The surface this antibody covers is a helix near the start of a helix-turn-helix protein, the loop that follows it, and a neighboring patch from later in the chain. It offers hydrophobic side chains to lean on and exposed backbone to hydrogen-bond with.

Target sequence: MRKISATVAVLRRFRELSGKTQEQIAKETGINKRTVERFESGATAMTVPQMEKYLIALNITHLDLAVALQSGNYAVSKDIESMARMLPAEVRAIHLDYLLKLTKALNKKGT

Starting antibody Fv: VH: QVQLQQSGPRLVRPSQTLSLTCAISGDSVGSYGRLWSWIRQSPSRGLEWLGRTVYFNKIYNKYAVSVESRITVNPDTSRNQFTLQLNSVTPEDTALYYCARDLFRFFGSFYFGYWGQGTLVTVSS VL: QSALTQPASVSGSPGQSITISCTGTSSDIGGGYAVHWYQQHPDKAPKVLLYENSKRASGVSSRFSGSKSGNTASLTISGLQAEDQADYHCQSFTEYVTYVFGGGTKLTVL

The two are predicted to dock like this:
């Protein structure tokens, strides 16, 4: 049995906080329920595209996820500068790339 | 210091709506990661969780299956309180009602650290 | 949701040790969800005693200890005192994203 990464643990807790069962998040993400069970048990690694589907279904941002990982407590930050100050440089670069990709995707669909 | 102070009527007639209020001090009902719950207690059923409301990016509600068709839990940020409405009550809804707070932590679990004083509600004609 | 199973009552003499069990199913305790314990004195609200299986709430004596294995959790009170006479409730969480309580145990100290 592999241990759950901090990222998966936080996503599972957000799912629970929203009141969604594994079946419900499976339907909303389009990910098979068995695969969701395996993600949250640590039996299967979550890919980046699958993580992004979770974020959309939970209506949370990459910033929400990053703050939760850093603080260990739930926090919502609308201040990107504050988030950048809290993250190591390597993590900031990864997170900014995600924000750019997400912004491009939202602009194409929202247009 | 978090304190939960309950108020509401103690006698309700069958088929009417049971309404209770939980006023919060030392915390805010609108703060992220607080799960505000209603729990009732009777000699025959013990403690029974009814439902809760939580804010983390919007309001999310979750209700026990046994009451989900009849229950509403509403936060009120302007008065810093949350309410219980239970519709179409019967004598089976007679119980001691508690409000309670669970504080969400990513590396913790779901349990109630703070409780109101309790309100005994009798449903009878 | 099914209630967790607790004995209805337990008794002991001052100085003795007693254990209160709390048994669930694969949907709650057996599914890896933690167990929490509440102490409730007459005419008082429940008060958290142990959380996350074995952690003591602030101000709780080391006489209180907890464990969990499989579908069952246990609360052990050593060195019983008169003030320990109360109702004890266990609580867990379920795969349905709901809370579940035990039926409660009345502890009598002789």
């Amino acid at each position: 049995m592999r241990k759950i990464s901090a990222t998966v643990a936080v996503l599972r807790r957000f799912r629970e906080l929203s009141g969604k069962t594994q079946e419900q998040i499976a339907k909303e993400t389009g990910i098979n329920k068995r695969t969701v069970e395996r993600f949250e048990s640590g039996a299967t690694a979550m890919t980046v595209p699958q993580m992004e589907k979770y974020l959309i279904a939970l209506n949370i941002t990459h910033l929400d996820l990053a703050v939760a990982l850093q603080s260990g407590n739930y926090a919502v930050s609308k201040d990107i500068e504050s988030m950048a100050r809290m993250l190591p440089a390597e993590v900031r670069a990864i997170h900014l790339d995600y924000l750019l990709k997400l912004t491009k995707a939202l602009n194409k669909k929202g247009t | 210091q978090v304190q939960l102070q309950q108020s509401g009527p103690r006698l309700v007639r069958p088929s009417q709506t049971l309404s209770l209020t939980c006023a919060i001090s030392g915390d805010s009902v609108g703060s992220y990661g607080r799960l505000w719950s209603w729990i009732r207690q009777s000699p025959s059923r013990g403690l029974e969780w009814l439902g809760r409301t939580v804010y983390f990016n919007k309001i999310y509600n979750k209700y026990a299956v046994s009451v989900e068709s009849r229950i509403t839990v509403n936060p009120d940020t302007s008065r810093n309180q949350f309410t219980l409405q239970l519709n179409s009550v019967t004598p089976e809804d007679t119980a001691l009602y508690y409000c309670a707070r669970d504080l969400f932590r990513f590396f913790g679990s779901f349990y109630f650290g703070y409780w109101g004083q309790g309100t005994l509600v009798t449903v009878s004609s | 949701q099914s209630a967790l199973t607790q004995p209805a009552s337990v008794s002991g003499s001052p100085g003795q040790s007693i254990t209160i069990s709390c048994t669930g199913t694969s949907s709650d305790i057996g599914g890896g969800y933690a167990v929490h314990w509440y102490q409730q004195h007459p005419d008082k609200a429940p008060k958290v005693l142990l959380y996350e299986n074995s952690k003591r709430a602030s101000g709780v004596s080391s006489r209180f200890s907890g464990s969990k294995s499989g579908n069952t959790a246990s609360l052990t009170i050593s060195g019983l005192q008169a003030e320990d006479q109360a109702d004890y409730h266990c609580q867990s969480f379920t795969e349905y994203v709901t809370y579940v309580f035990g039926g409660g145990t009345k502890l009598t100290v002789l």

However plausible, all structures and binding effects here are computed predictions, not measurements. Heavy- and light-chain residues carry H: and L:, target residues have no prefix, and numbering is sequential along each chain.

In the starting design, our first running best, H:L35, H:V54, H:F56 and H:F104 surround L17. CDR-H3 gathers around R13, CDR-H2 hydrogen-bonds to the backbone of L17, L58 and N59, and L:V97 rests against E16, G19 and T21.

## Candidate 1: three loops

For H:G33E/H:F104L/L:V97I, the predicted effect on binding is strongly unfavorable. Beforehand, H:G33 has no stable contact, H:F104 lies against R13 and L17, and L:V97 covers the helix's end. The variant cannot be placed reliably on the target, so the damage cannot be traced to one swap.

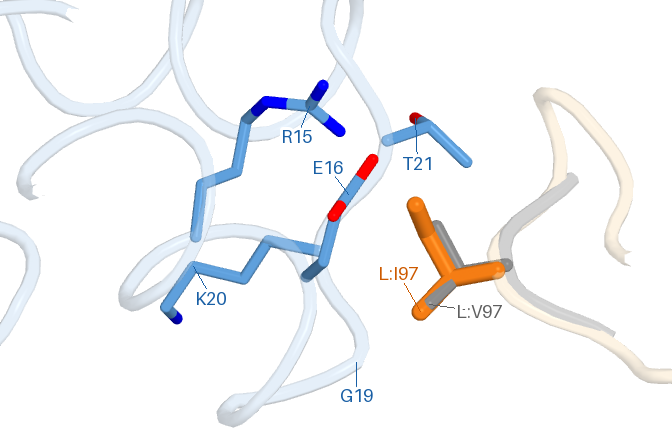
L:V97I overlaid on the earlier pose near E16, G19 and T21, with the old side chain gray, the new one orange and target residues blue. In every panel, a dashed line is a polar contact in that particular model; only those that persist from model to model count as bonds in the text.

## Candidate 2: threonine in CDR-H3

Next is H:R105T, and its computed effect is highly favorable for binding. Both residues hydrogen-bond to R13 through their own backbone, so the new contacts arise nearby: H:F107 reaches A6 and A9, and H:F110 reaches L17. Removing a positive charge beside R13 may ease repulsion and let the loop settle. This becomes the running best.

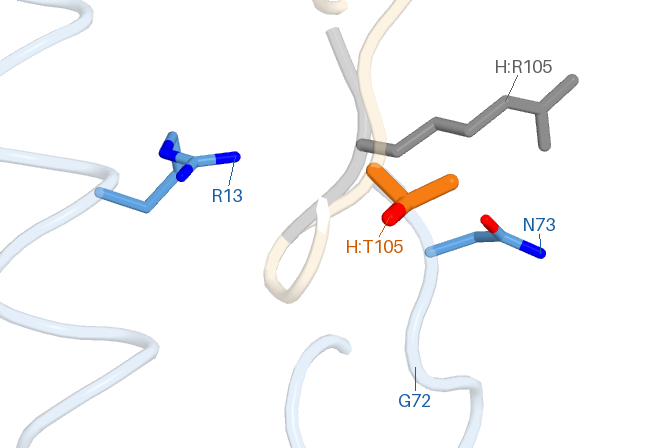
H:R105T with R13, G72 and N73.

## Candidate 3: across both chains

Modeling suggests that with H:F110L/L:A34Y/L:E95D the binder loses much of its affinity. H:F110 covers R13, E16 and L17 in the running best, while L:A34 has no lasting contact and L:E95 only grazes T21. No dependable complex emerges to show which change matters.

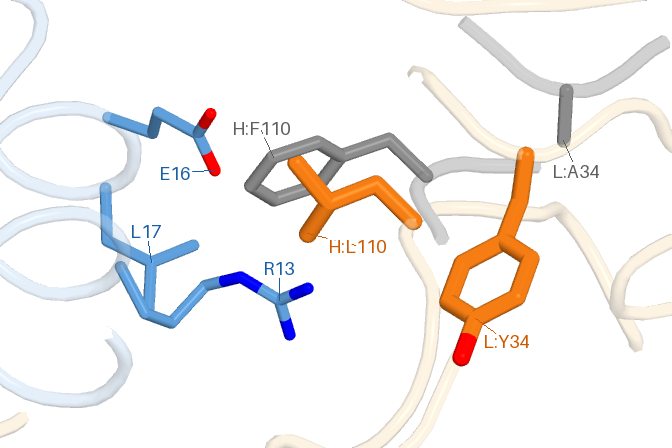
H:F110L/L:A34Y with R13, E16 and L17.

## Candidate 4: tyrosine in, tyrosine out

Per the model, H:N57Y/L:Y33K probably lowers affinity sharply. In CDR-H2, H:N57 hydrogen-bonds to the backbone of L58 and N59, whereas tyrosine merely leans on N59. A small amide may suit this backbone better than a bulky ring. The light-chain swap also removes faint contacts with R12 and E16, and CDR-H3 loses packing on R13 and G72.

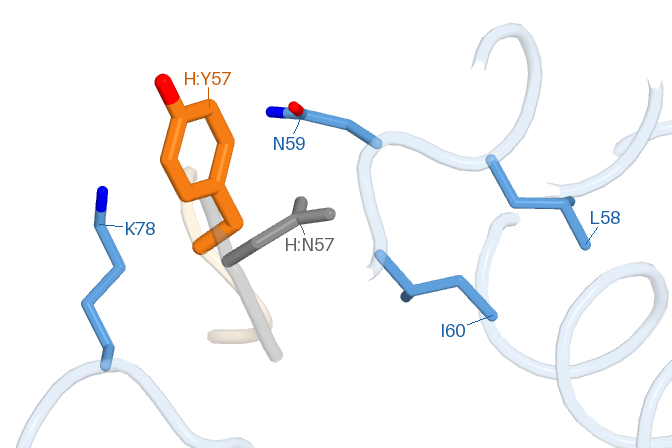
H:N57Y with L58, N59, I60 and K78.

## Candidate 5: a shorter acid

With L:E95D in place, the modeled binder appears to underperform the running best. Either acid in CDR-L3 only brushes T21, yet the binder shifts, separating H:F56 from S18 and H:F110 from L17. The charge is unchanged, so glutamate's extra length may support the interface indirectly.

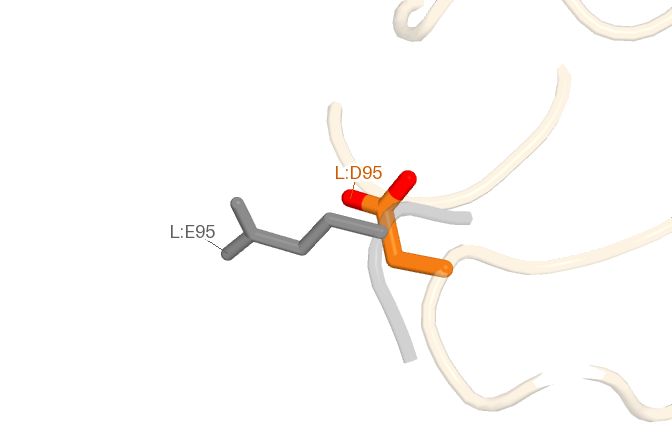
L:E95D, with no target residue close enough to draw.

## Candidate 6: CDR-H2 and CDR-H3

H:N57Y/H:F104V/H:T105H likely disfavors complex formation, by a wide predicted margin. The tyrosine meets F14, I60 and D64 and keeps the backbone bond to N59, but loses the one to L58. H:V104 touches R13 as well as L17, and H:H105 preserves the bond to R13. Meanwhile H:F56 leaves S18, and H:F107 leaves A6 and G72. The new packing seemingly fails to repay those losses.

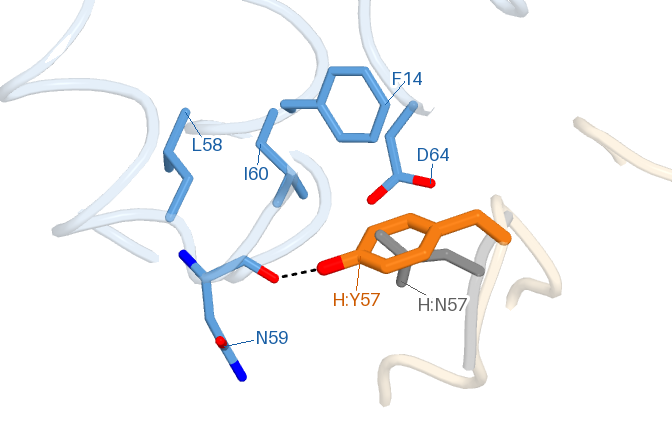
H:N57Y near F14, L58, N59, I60 and D64, with the old binder overlaid on the new pose.

## Candidate 7: three polar swaps

The computed call on H:Y32N/H:N57S/L:E95Y is strongly unfavorable. Of the original residues, only H:N57 is firmly engaged, and serine may be too short to reproduce its bonds to L58 and N59. That remains a guess, because the variant finds no convincing placement.

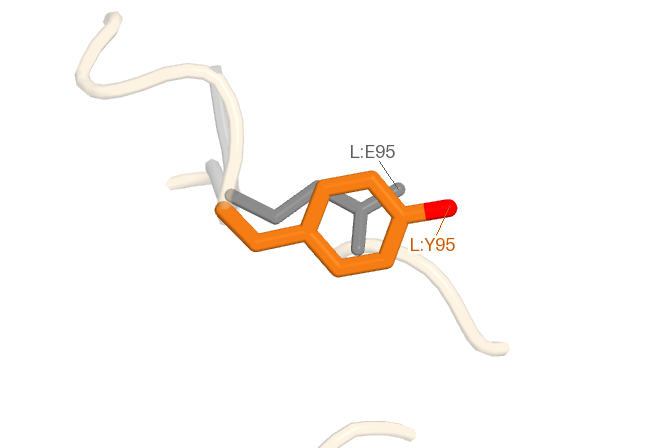
L:E95Y overlaid on the earlier pose, with no target residue in drawing range.

## Candidate 8: aliphatic side chains

For H:Y32L/H:F104L/H:T105V, the expected effect is much weaker binding. Locally little looks amiss: H:L32 gains Y74, H:L104 adds R13 to its L17 contact, and H:V105 keeps the bond to R13. But the binder moves, and although H:F107 picks up I4, H:F56 loses S18, H:N57 its bond to N59, and H:F106 its contact with F14. These wider losses may outweigh the gains.

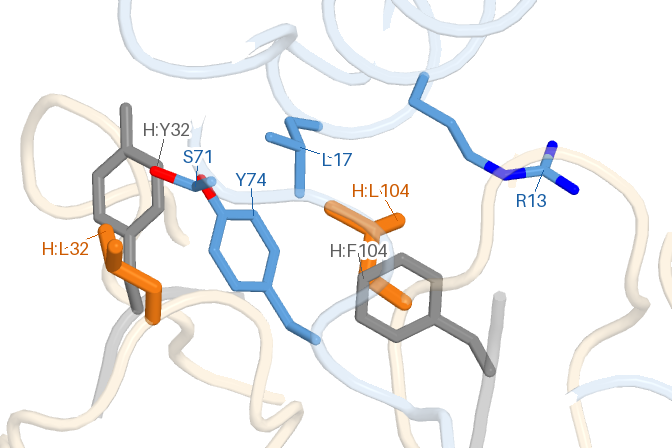
H:Y32L/H:F104L near R13, L17, S71 and Y74, with the old binder overlaid on the new pose.

## Candidate 9: replacing two rings

Modeling suggests that after H:Y32K/H:F104N the binder roughly retains its affinity. Neither residue at H:32 holds the target steadily, and asparagine gives up the packing of H:F104 on L17. A backbone bond to R13 passes from H:T105 to H:F106, while contacts with A6 and E16 lapse. The H:F104 ring looks dispensable in this pairing, but the running best stands.

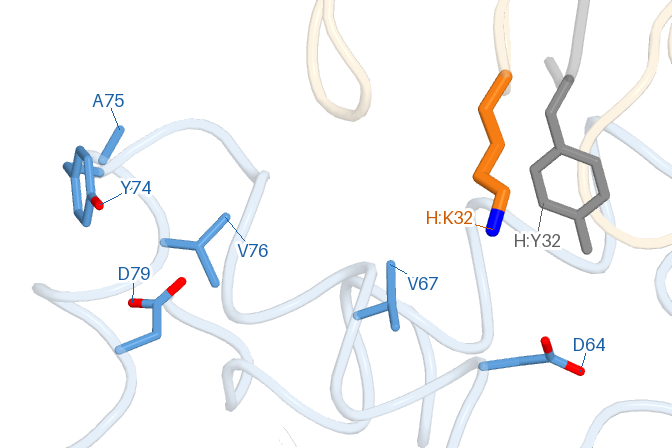
H:Y32K with D64, V67, Y74 and D79.

## Candidate 10: valine in CDR-H2

According to the model, H:Y55V probably lowers affinity. Neither side chain has a stable target contact, but the pose changes, taking H:F56 off S18 and H:F110 off L17. The tyrosine may brace the loop that presents its neighbors.

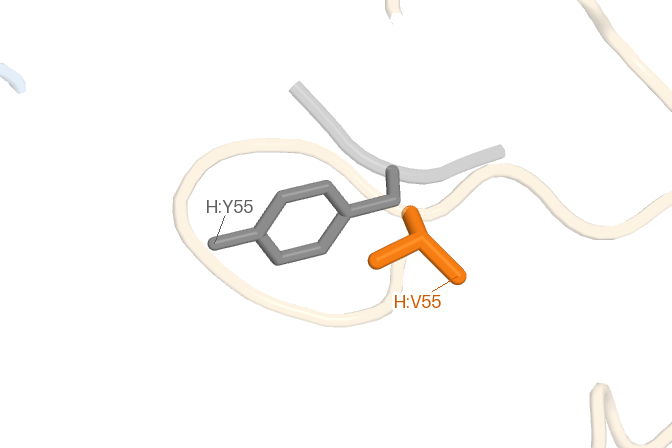
H:Y55V, with the old binder overlaid on the new pose and no target residue near enough to show.

## Candidate 11: an arginine and a phenylalanine

Carrying H:R52Y/H:F107I, the binder is predicted to fall far short of the running best. H:R52 normally hydrogen-bonds to the backbone of E16 and L17, while H:F107 spans A6, A9, V10 and G72. Arginine suits the exposed carbonyls at a helix's end, and a broad ring suits a patch of small residues. Either loss could matter, but there is no trustworthy new pose to inspect.

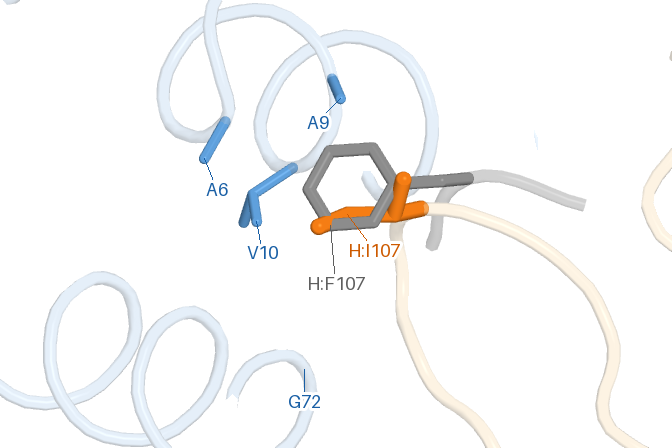
H:F107I with A6, A9, V10 and G72.

## Candidate 12: around L17

H:R52F/H:V54L likely disfavors complex formation, and heavily so in the model. Phenylalanine cannot supply arginine's side-chain hydrogen bonds, and leucine may crowd L17 where H:V54 already fits. Both explanations are inferences, since the variant's position is uncertain.

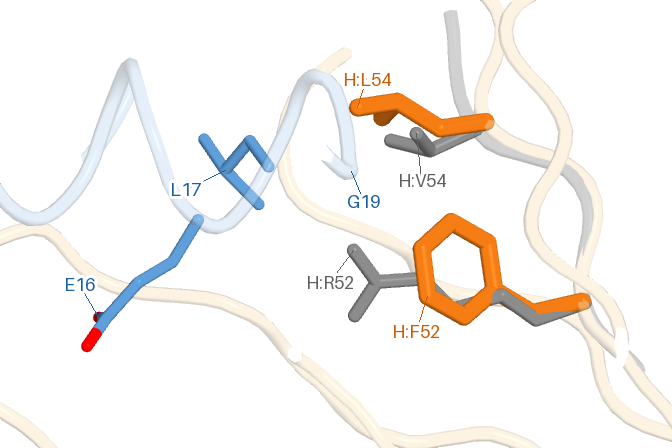
H:R52F/H:V54L overlaid on the earlier pose near E16, L17 and G19.

## Candidate 13: two leucines and an asparagine

When H:V54L/H:F104L/H:G108N is evaluated for binding, the prediction is strongly unfavorable. H:V54 and H:F104 originally touch L17, and the H:G108 backbone bonds to R13. Glycine may permit a close approach that asparagine obstructs, though no reliable complex is available to check.

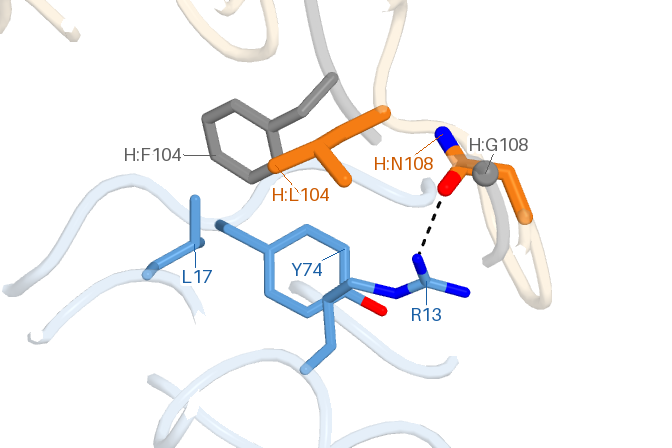
H:F104L/H:G108N with R13, L17 and Y74.

## Candidate 14: CDR-H1 and CDR-H3

Next comes H:G33L/H:F110L, with a favorable predicted effect on binding. Where glycine has no steady partner, H:L33 nestles against F14. The binder shifts, and H:L110 only skims R13, E16 and L17, which the ring had covered. Burying hydrophobic F14 plausibly outweighs that looser fit, although neither swap is tested alone. Both enter the running best.

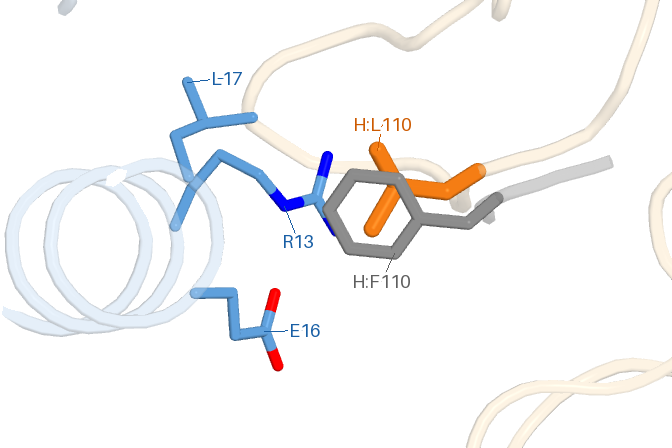
H:F110L with R13, E16 and L17.

## Candidate 15: along CDR-H2

Modeling suggests a large loss of affinity upon H:F56L/H:N57D/H:Y60A. Together the original residues cover F14, L17, S18 and I60 and bond to the backbone of L58 and N59. Removing both rings probably thins the packing, and aspartate lacks asparagine's hydrogen-bond donor. The new contacts are unknown, as no clear binding mode emerges.

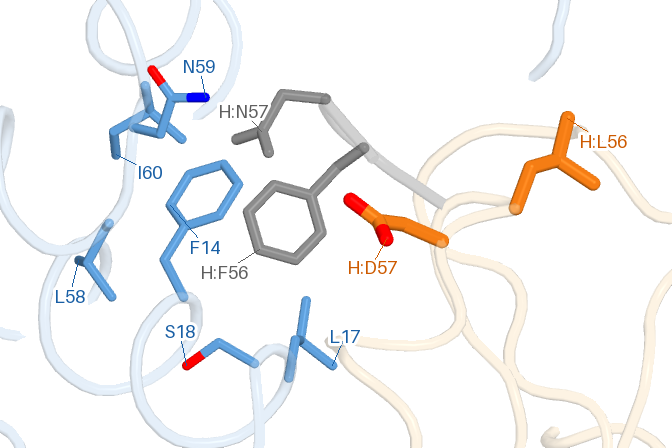
H:F56L/H:N57D overlaid on the earlier pose near F14, L17, S18, L58, N59 and I60.

## Candidate 16: proline in CDR-H3

Per the model, H:F107P probably cuts affinity severely. Phenylalanine lies across A6, A9 and G72, whereas proline only brushes R13 in a shifted complex. Proline has less reach and restricts the backbone, and either property could be responsible.

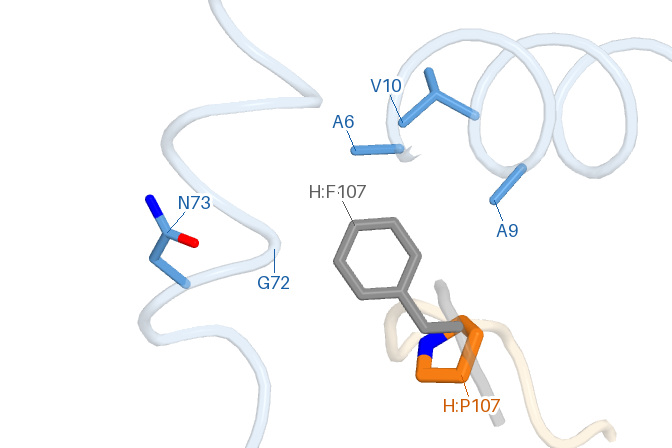
H:F107P with A6, A9, V10, G72 and N73.

## Candidate 17: smaller side chains

With H:L35V/H:S109G/L:Y96S in place, the binder is predicted to outbind the running best. Valine retreats from leucine's packing on L17 to a glancing touch, while H:109 and L:96 still just graze R13 and T21, respectively. These contacts do not explain the gain. All three swaps carry forward.

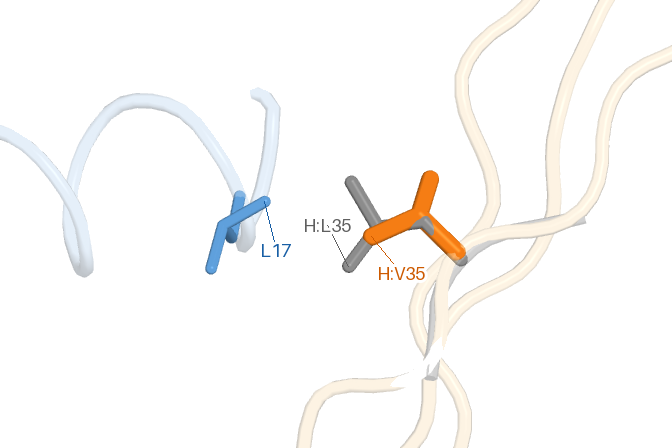
H:L35V beside L17, with the old binder overlaid on the new pose.

## What this target wants

Candidate 17 is the overall best, predicted to bind far better than the start. It carries H:G33L/H:L35V/H:R105T/H:S109G/H:F110L/L:Y96S.

Final sequence: VH: QVQLQQSGPRLVRPSQTLSLTCAISGDSVGSYLRVWSWIRQSPSRGLEWLGRTVYFNKIYNKYAVSVESRITVNPDTSRNQFTLQLNSVTPEDTALYYCARDLFTFFGGLYFGYWGQGTLVTVSS VL: QSALTQPASVSGSPGQSITISCTGTSSDIGGGYAVHWYQQHPDKAPKVLLYENSKRASGVSSRFSGSKSGNTASLTISGLQAEDQADYHCQSFTESVTYVFGGGTKLTVL

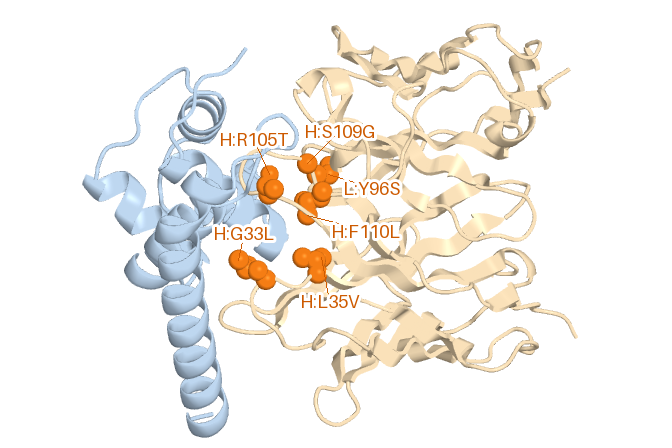
The final complex, with the target pale blue, the binder pale orange and side chains that differ from the start as orange spheres.

The predictions favor hydrophobic cover along the target's helix: H:F107 over A6 and A9, H:F106 over V10 and R13, H:L33 and H:F56 against F14, and a compact H:V54 at L17. Polar partners hold the exposed backbone, with H:R52 at E16 and L17, H:K62 at G19, H:N57 at L58 and N59, and H:Y60 at L58. R13 bonds to the CDR-H3 backbone at H:G108 and H:105, where threonine is clearly preferred to arginine.

The rings at H:104 and H:110 seem negotiable in some combinations. The predictions argue against proline at H:107 and against trimming H:Y55 or L:E95, however peripheral they look. Less directly, since those swaps always come in groups, they also discourage replacing H:R52, H:V54 or H:N57.